# Mutating a nanobody against a Weissella copper-binding protein

Our target was a copper-binding protein from Weissella, or possibly one domain of it.

Target sequence: MANFKVTMQLDDLSCPSCMIKIQKALTGQPGLSKLNVLFNASKIKLVLDDTANNIENIQNILNHLGYPVQKVTVKE

Starting nanobody: QVQLQESGGGSVQPGGSLTLSCAASGYIDRIEAMGWFRQAPGKENEGVAAIIISKGRITYADSVKGRFTISRDNAKDTVYLRMNSLKPEDTAIYYCASEIRLSEDEDYKWYWGQGTQVTVSS

Predicted structure:
Amino acid sequence: MANFKVTMQLDDLSCPSCMIKIQKALTGQPGLSKLNVLFNASKIKLVLDDTANNIENIQNILNHLGYPVQKVTVKE
Amino acid sequence: QVQLQESGGGSVQPGGSLTLSCAASGYIDRIEAMGWFRQAPGKENEGVAAIIISKGRITYADSVKGRFTISRDNAKDTVYLRMNSLKPEDTAIYYCASEIRLSEDEDYKWYWGQGTQVTVSS
């Protein structure tokens, strides 16, 4: 079992509610912890348990909300 | 830790104006963004306006564009929200919030004030 440190780079966040919308959408997802939405840098950082969730699912959620992911960085 | 203190809330008639202020103390040299959020009864928290300090970028909710103006003083520890042409739907508790850099490794955290009530009614 491994927990991965994930950073997702988004397009520049252009609305003040973007942080809240992203936070709300991801908080209920299994396998995600230490979720941090960086408004100034337009990044999302989290810890992923890959037995309970996966990067593709997270990206799909963000894409459907209108926050396309430009780059994903993963560290163990 | 940072502390945020809002002031300037109150009651006004539709079409009126108010200016909110938010004074920050502690960690002020680590402030990366400051902004205003609001929550009306029975509604979700909504971002109203924000300043990204390093870029000087200002953003507004569509519902307040052209009516509200966010600004910051030269001391970089106080942010203001000037609210013009107020409508009943602007009635809410308004919160000041600040994004604070905790380390150089992109470890940031949002801190929130206690809130100040704005009521717009006849």

The site on the target took in a loop from D12 to P16, the helical residues S17, M19, I20 and K24, a strand from N36 to L38 leading into helical F39 and N40, and the strand lysines K43 and K45. The nanobody met it with all three CDRs and part of its framework. Numbering runs sequentially along each chain and follows no antibody scheme.

Every structure and outcome here was computed, and none was measured. A script chose the mutations, and each candidate was compared with the parent, the best design up to that point.

## E32N+L102I+K109E

The first candidate, E32N+L102I+K109E, ranked worse. In the parent, E32 of CDR1 had rested against target N40, while CDR3 positions 102 and 109 made no lasting contact. The candidate could not be placed reliably on the target, so the contacts offered no explanation.

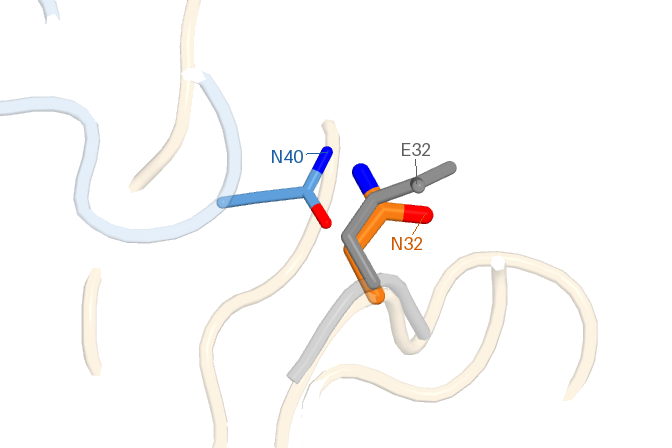
E32N beside target N40, with the old side chain gray, the new one orange and target residues blue. The close-ups each come from a single predicted structure, whose polar contacts are dashed; the description keeps to bonds found in a majority of the models.

## E99D

With E99D, predicted affinity fell. E99 in CDR3 had lain against target F39 and N40 and hydrogen-bonded to their backbone. No dependable pose emerged, but aspartate keeps the charge and is one carbon shorter, so it probably lacked the reach.

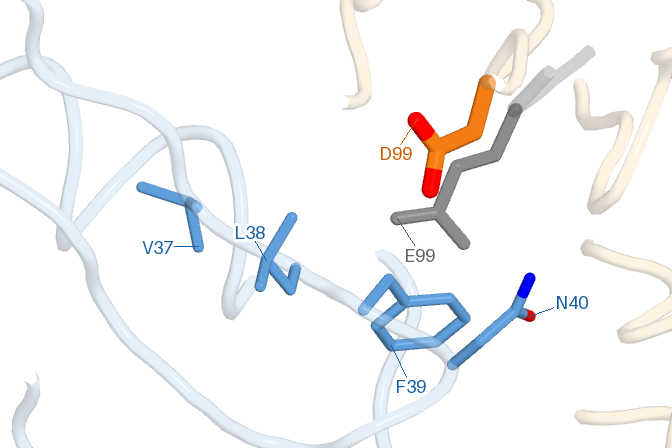
E99D with target V37, L38, F39 and N40.

## I52E+D105Q+E106V

I52E+D105Q+E106V was predicted to be severely damaging, and its placement was uncertain. I52 in CDR2 had touched target F39 and N40. In CDR3, the D105 backbone had bonded to target K45, while E106 met L38 and formed a salt bridge with K43. A charge beside an aromatic ring or the removal of that bridge could each have cost something.

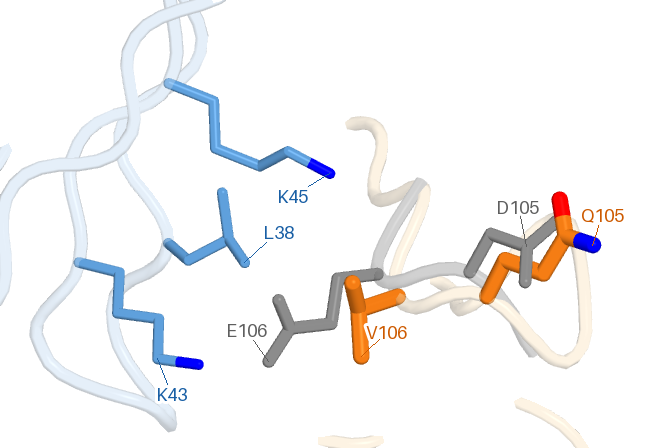
E106V and D105Q, laid onto the parent's pose, with target L38, K43 and K45.

## A33I+E99D

A33I+E99D ranked far worse, again without a trustworthy pose. A33 in CDR1 had only grazed target F39. Because E99D alone had done less harm, the branched isoleucine seemed to add a penalty, perhaps by crowding.

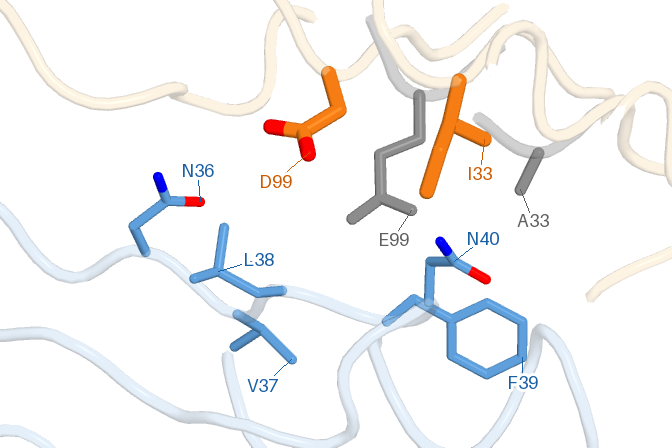
E99D and A33I with target N36 through N40.

## E32A

Predicted affinity rose with E32A. Alanine still touched target N40, and binder E99 gained a further hydrogen bond to that residue. Removing a long, acidic neighbor may have let E99 settle more favorably. This candidate became the parent.

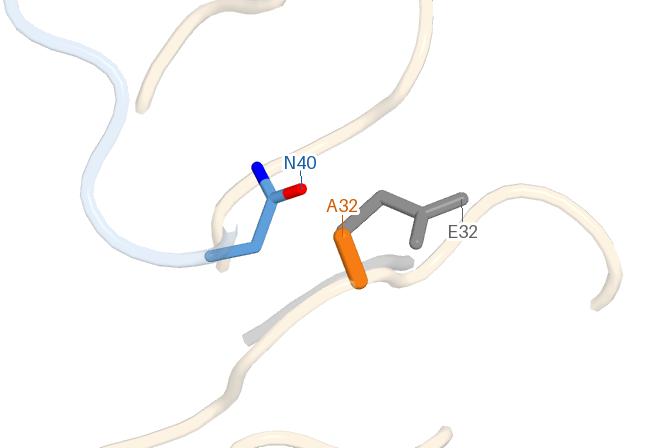
E32A beside target N40.

## R57W+D105N+Y108F

R57W+D105N+Y108F was predicted to diminish binding sharply. In the current parent, R57 of CDR2 hydrogen-bonded to the backbone of target L13. The backbones of D105 and Y108 bonded to target K45 and N36, and Y108 also covered L38 and N40. Tryptophan cannot mimic arginine's flexible, charged tip, but the pose was too uncertain to single out a cause.

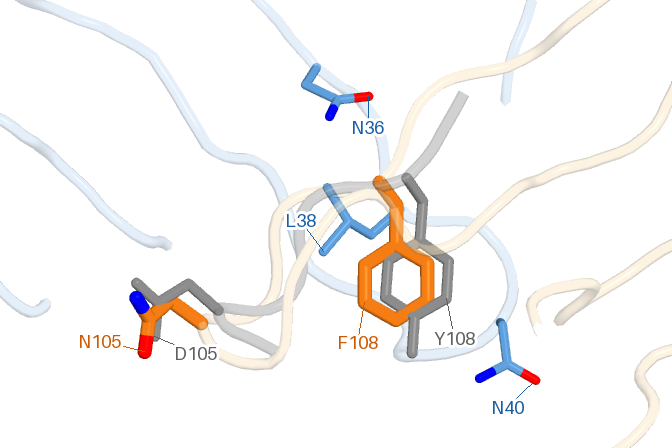
Y108F and D105N with target N36, L38 and N40.

## A33L+A50I

The pair A33L+A50I ranked worse. L33 now pressed on target F39, and CDR2 position 50, already touching F39, reached P16 too. New contacts appeared elsewhere, yet binder T59 left target S14 and P16, and I52 left N40. The added bulk apparently displaced useful neighbors.

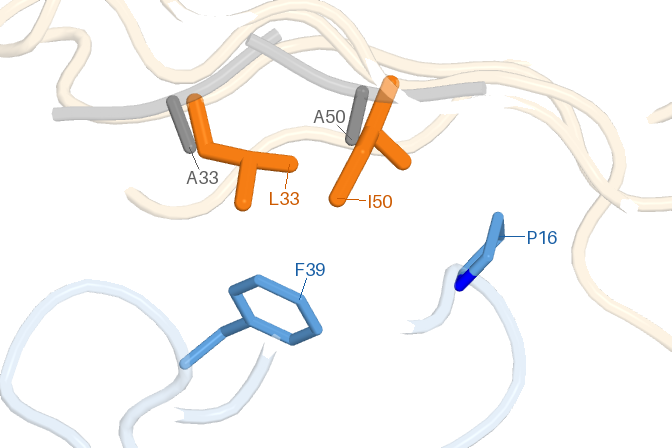
A50I and A33L with target P16 and F39.

## A50L

On its own, A50L was predicted to be tolerated, ranking about level with the parent. Leucine added target P16 to the F39 contact. Binder S54 and T59 gained hydrogen bonds, while R57 lost its bond to target L13 and E99 its extra bond to N40. The exchanges seemed to cancel, and alanine stayed.

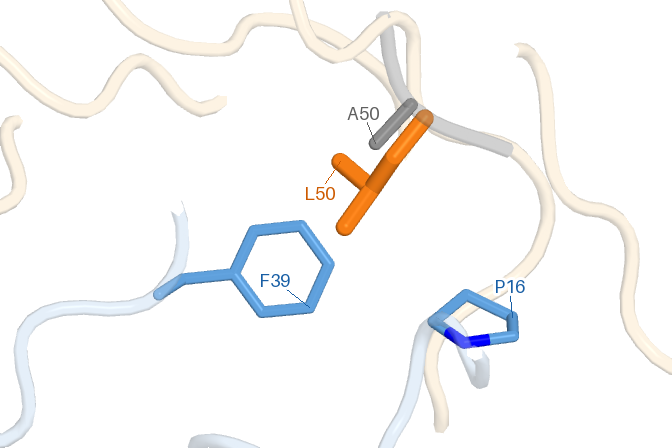
A50L with target P16 and F39.

## T59K+Y108W

Predicted affinity fell for T59K+Y108W. T59 in CDR2 had touched target S14 and P16; lysine kept both and added a salt bridge with D12 and a bond to the L13 backbone. W108 retained the tyrosine's contacts. However, R57 lost its own bond to L13, and E99 its extra bond to N40. The lysine may simply have taken over the arginine's role, so a new salt bridge guaranteed nothing.

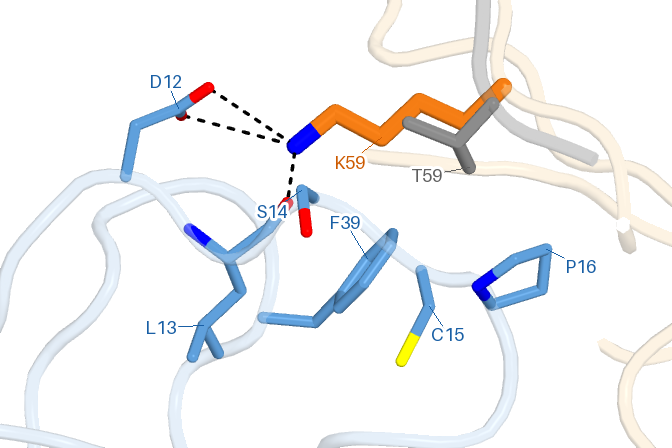
T59K with target D12 through P16 and F39.

## R57T+D107S

R57T+D107S left predicted affinity essentially unchanged, and the parent stayed. Threonine gave up the arginine's bond to target L13, and CDR3 position 107 merely brushed N36 before and after. The R57 bond therefore looked dispensable, at least in this pairing.

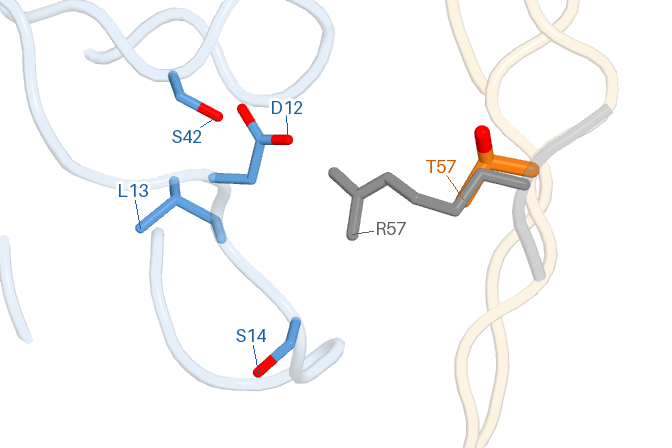
R57T with target D12, L13, S14 and S42.

## E99A+Y108I

E99A+Y108I ranked far worse and yielded no reliable complex. Alanine could not supply the glutamate's hydrogen bonds to target F39 and N40, and isoleucine removed the ring that had covered L38 and N40. Both mutations struck the same patch.

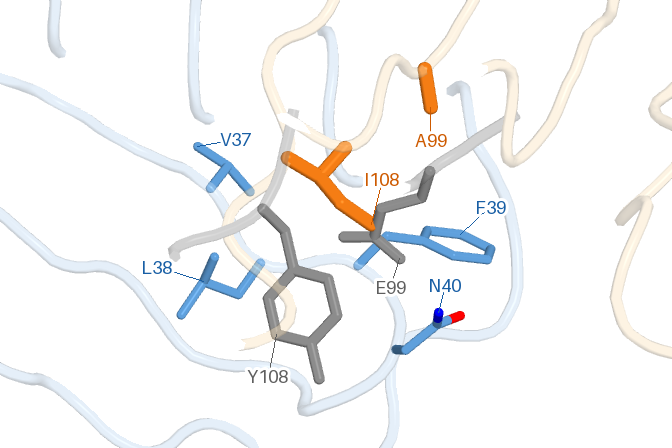
Y108I and E99A with target V37 through N40.

## Y108I

Y108I alone was predicted to diminish binding. Isoleucine touched target N36 and L38 but lost the N40 contact and the backbone bond to N36. A side chain that branches close to the backbone may sit poorly where a flat ring had been. The drop was smaller than in the previous candidate, suggesting that E99A had contributed there.

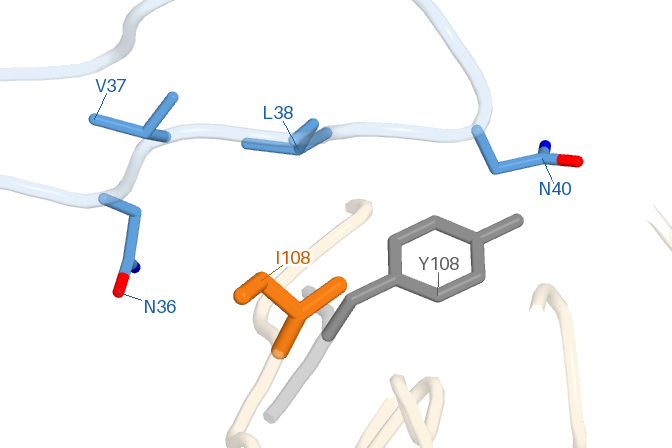
Y108I with target N36, V37, L38 and N40.

## T59I+D107Y

T59I+D107Y was predicted to boost binding. Isoleucine kept target S14 and P16 and added C15 and F39, while tyrosine turned a glancing approach to N36 into real contact. Trading threonine's hydroxyl for hydrocarbon plausibly suited the proline and phenylalanine, though neither mutation was tried alone. Binder R57 also touched D12, and E106 lost its K43 contact and its backbone bond to K45. Both mutations were carried forward.

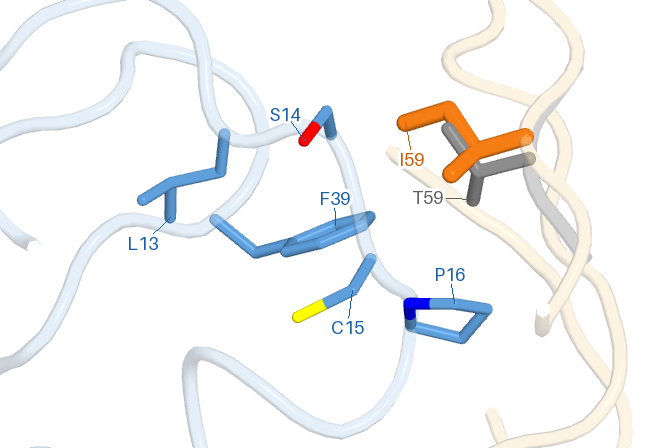
T59I with target L13 through P16 and F39.

## I100V+L102I+K109E

Predicted affinity rose again with I100V+L102I+K109E. None of these CDR3 positions held a persistent contact with the target, before or after, but binder E106 regained its backbone bond to target K45. An effect on loop shape was possible, though the contacts did not establish one. L102I and K109E had also appeared in the first candidate, so their setting evidently mattered. All three entered the parent.

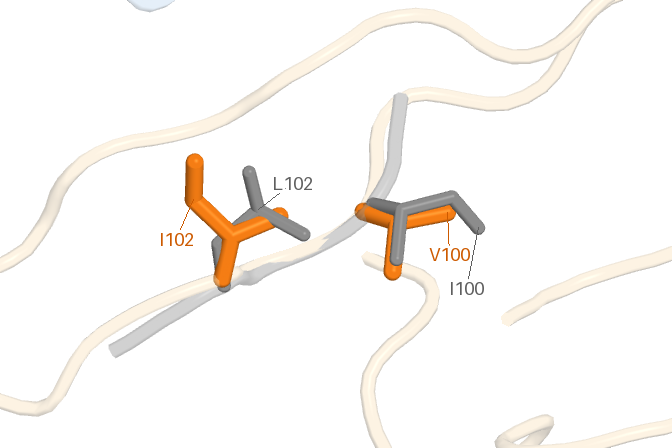
I100V and L102I, with no target residue close enough to be drawn.

## E99F

E99F was predicted to be highly damaging. The ring lay against target L38, F39 and N40, but every hydrogen bond the glutamate had made was gone, as was the E106 bond to K45. Together with the aspartate and alanine results, this suggested that the position needed both a hydrogen-bond acceptor and the length to deliver it.

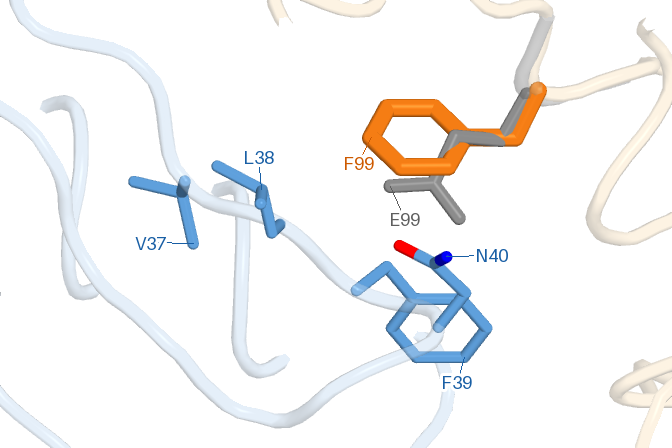
E99F with target V37 through N40.

## D105W+E106S

The candidate carrying D105W+E106S ranked worse. W105 preserved the backbone bond to target K45, which needs no particular side chain. S106 lost the glutamate's L38 contact and its own backbone bond to K45. That looser fit was a plausible cause, although the tryptophan could not be cleared.

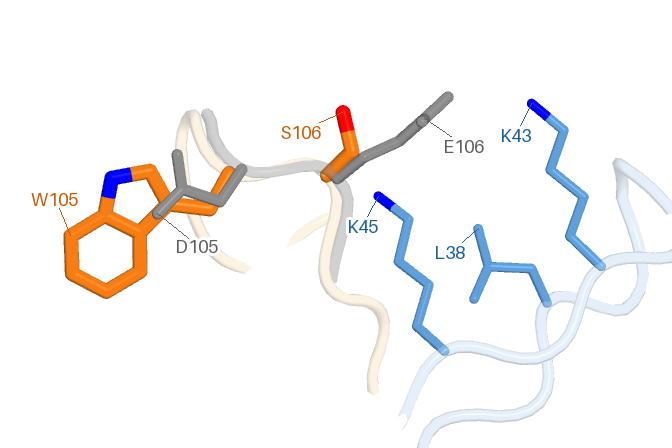
E106S and D105W with target L38, K43 and K45.

## I52T+R57N+Y108F

For I52T+R57N+Y108F, predicted affinity fell steeply. T52 still touched target F39 and N40, but N57 lost the L13 bond and only skimmed D12. F108 kept N36 and L38 but let go of N40, and E99 also lost its packing and extra bond there. Despite new polar contacts from binder S54 and K55, the fit around N40 seemed to suffer, with no single mutation isolated.

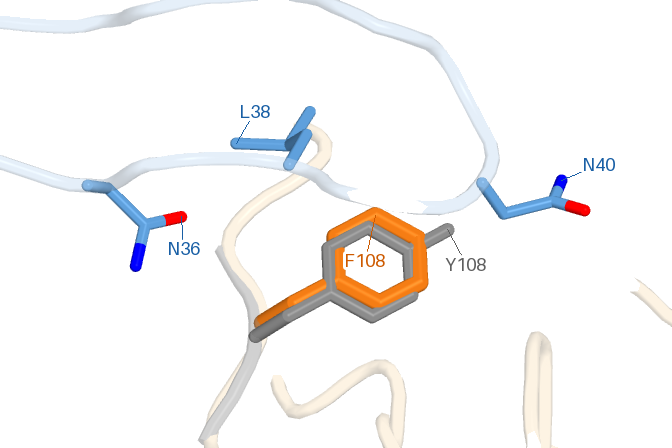
Y108F with target N36, L38 and N40.

## E32A+T59I+I100V+L102I+D107Y+K109E

The best design overall carried these six mutations. It ranked far better than the start, and its interface was predicted with confidence.

Final nanobody: QVQLQESGGGSVQPGGSLTLSCAASGYIDRIAAMGWFRQAPGKENEGVAAIIISKGRIIYADSVKGRFTISRDNAKDTVYLRMNSLKPEDTAIYYCASEVRISEDEYYEWYWGQGTQVTVSS

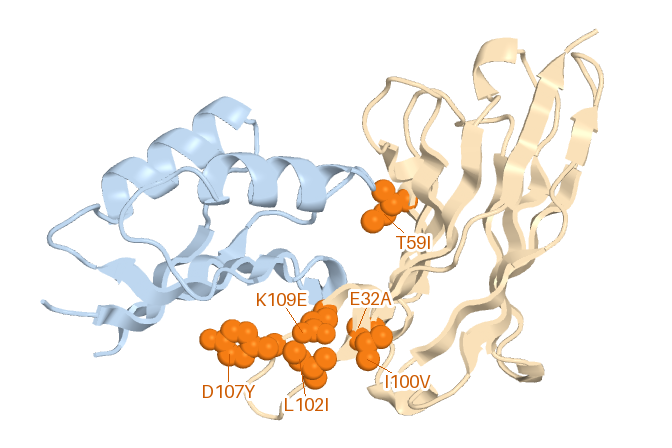
The final complex, with the target pale blue, the binder pale orange and the mutated side chains as orange spheres.

So what did this target want? The predictions favored a close fit around target F39 and N40, with glutamate at binder position 99 reaching their backbone, a small alanine at 32, and nonpolar A50, I52 and W110 against the F39 ring. They favored tyrosine at 108 over target L38 and N40, and CDR3 backbone bonds to N36 and K45, with glutamate kept at 106. Isoleucine at 59 and tyrosine at 107 were favored as a pair, extending contact along the S14 to P16 loop and onto N36. Framework F37, E44 and G47 met the target's helix from S17 to K24, but were never varied.

The predictions argued against shortening E99 or making it nonpolar, and against isoleucine at 108. Candidates with bulk at 33, a polar residue at 52, a shorter one at 106 or another aromatic at 108 also ranked worse, though always alongside other mutations. Extra contacts brought no predicted gain when they came at the expense of the fit around N40.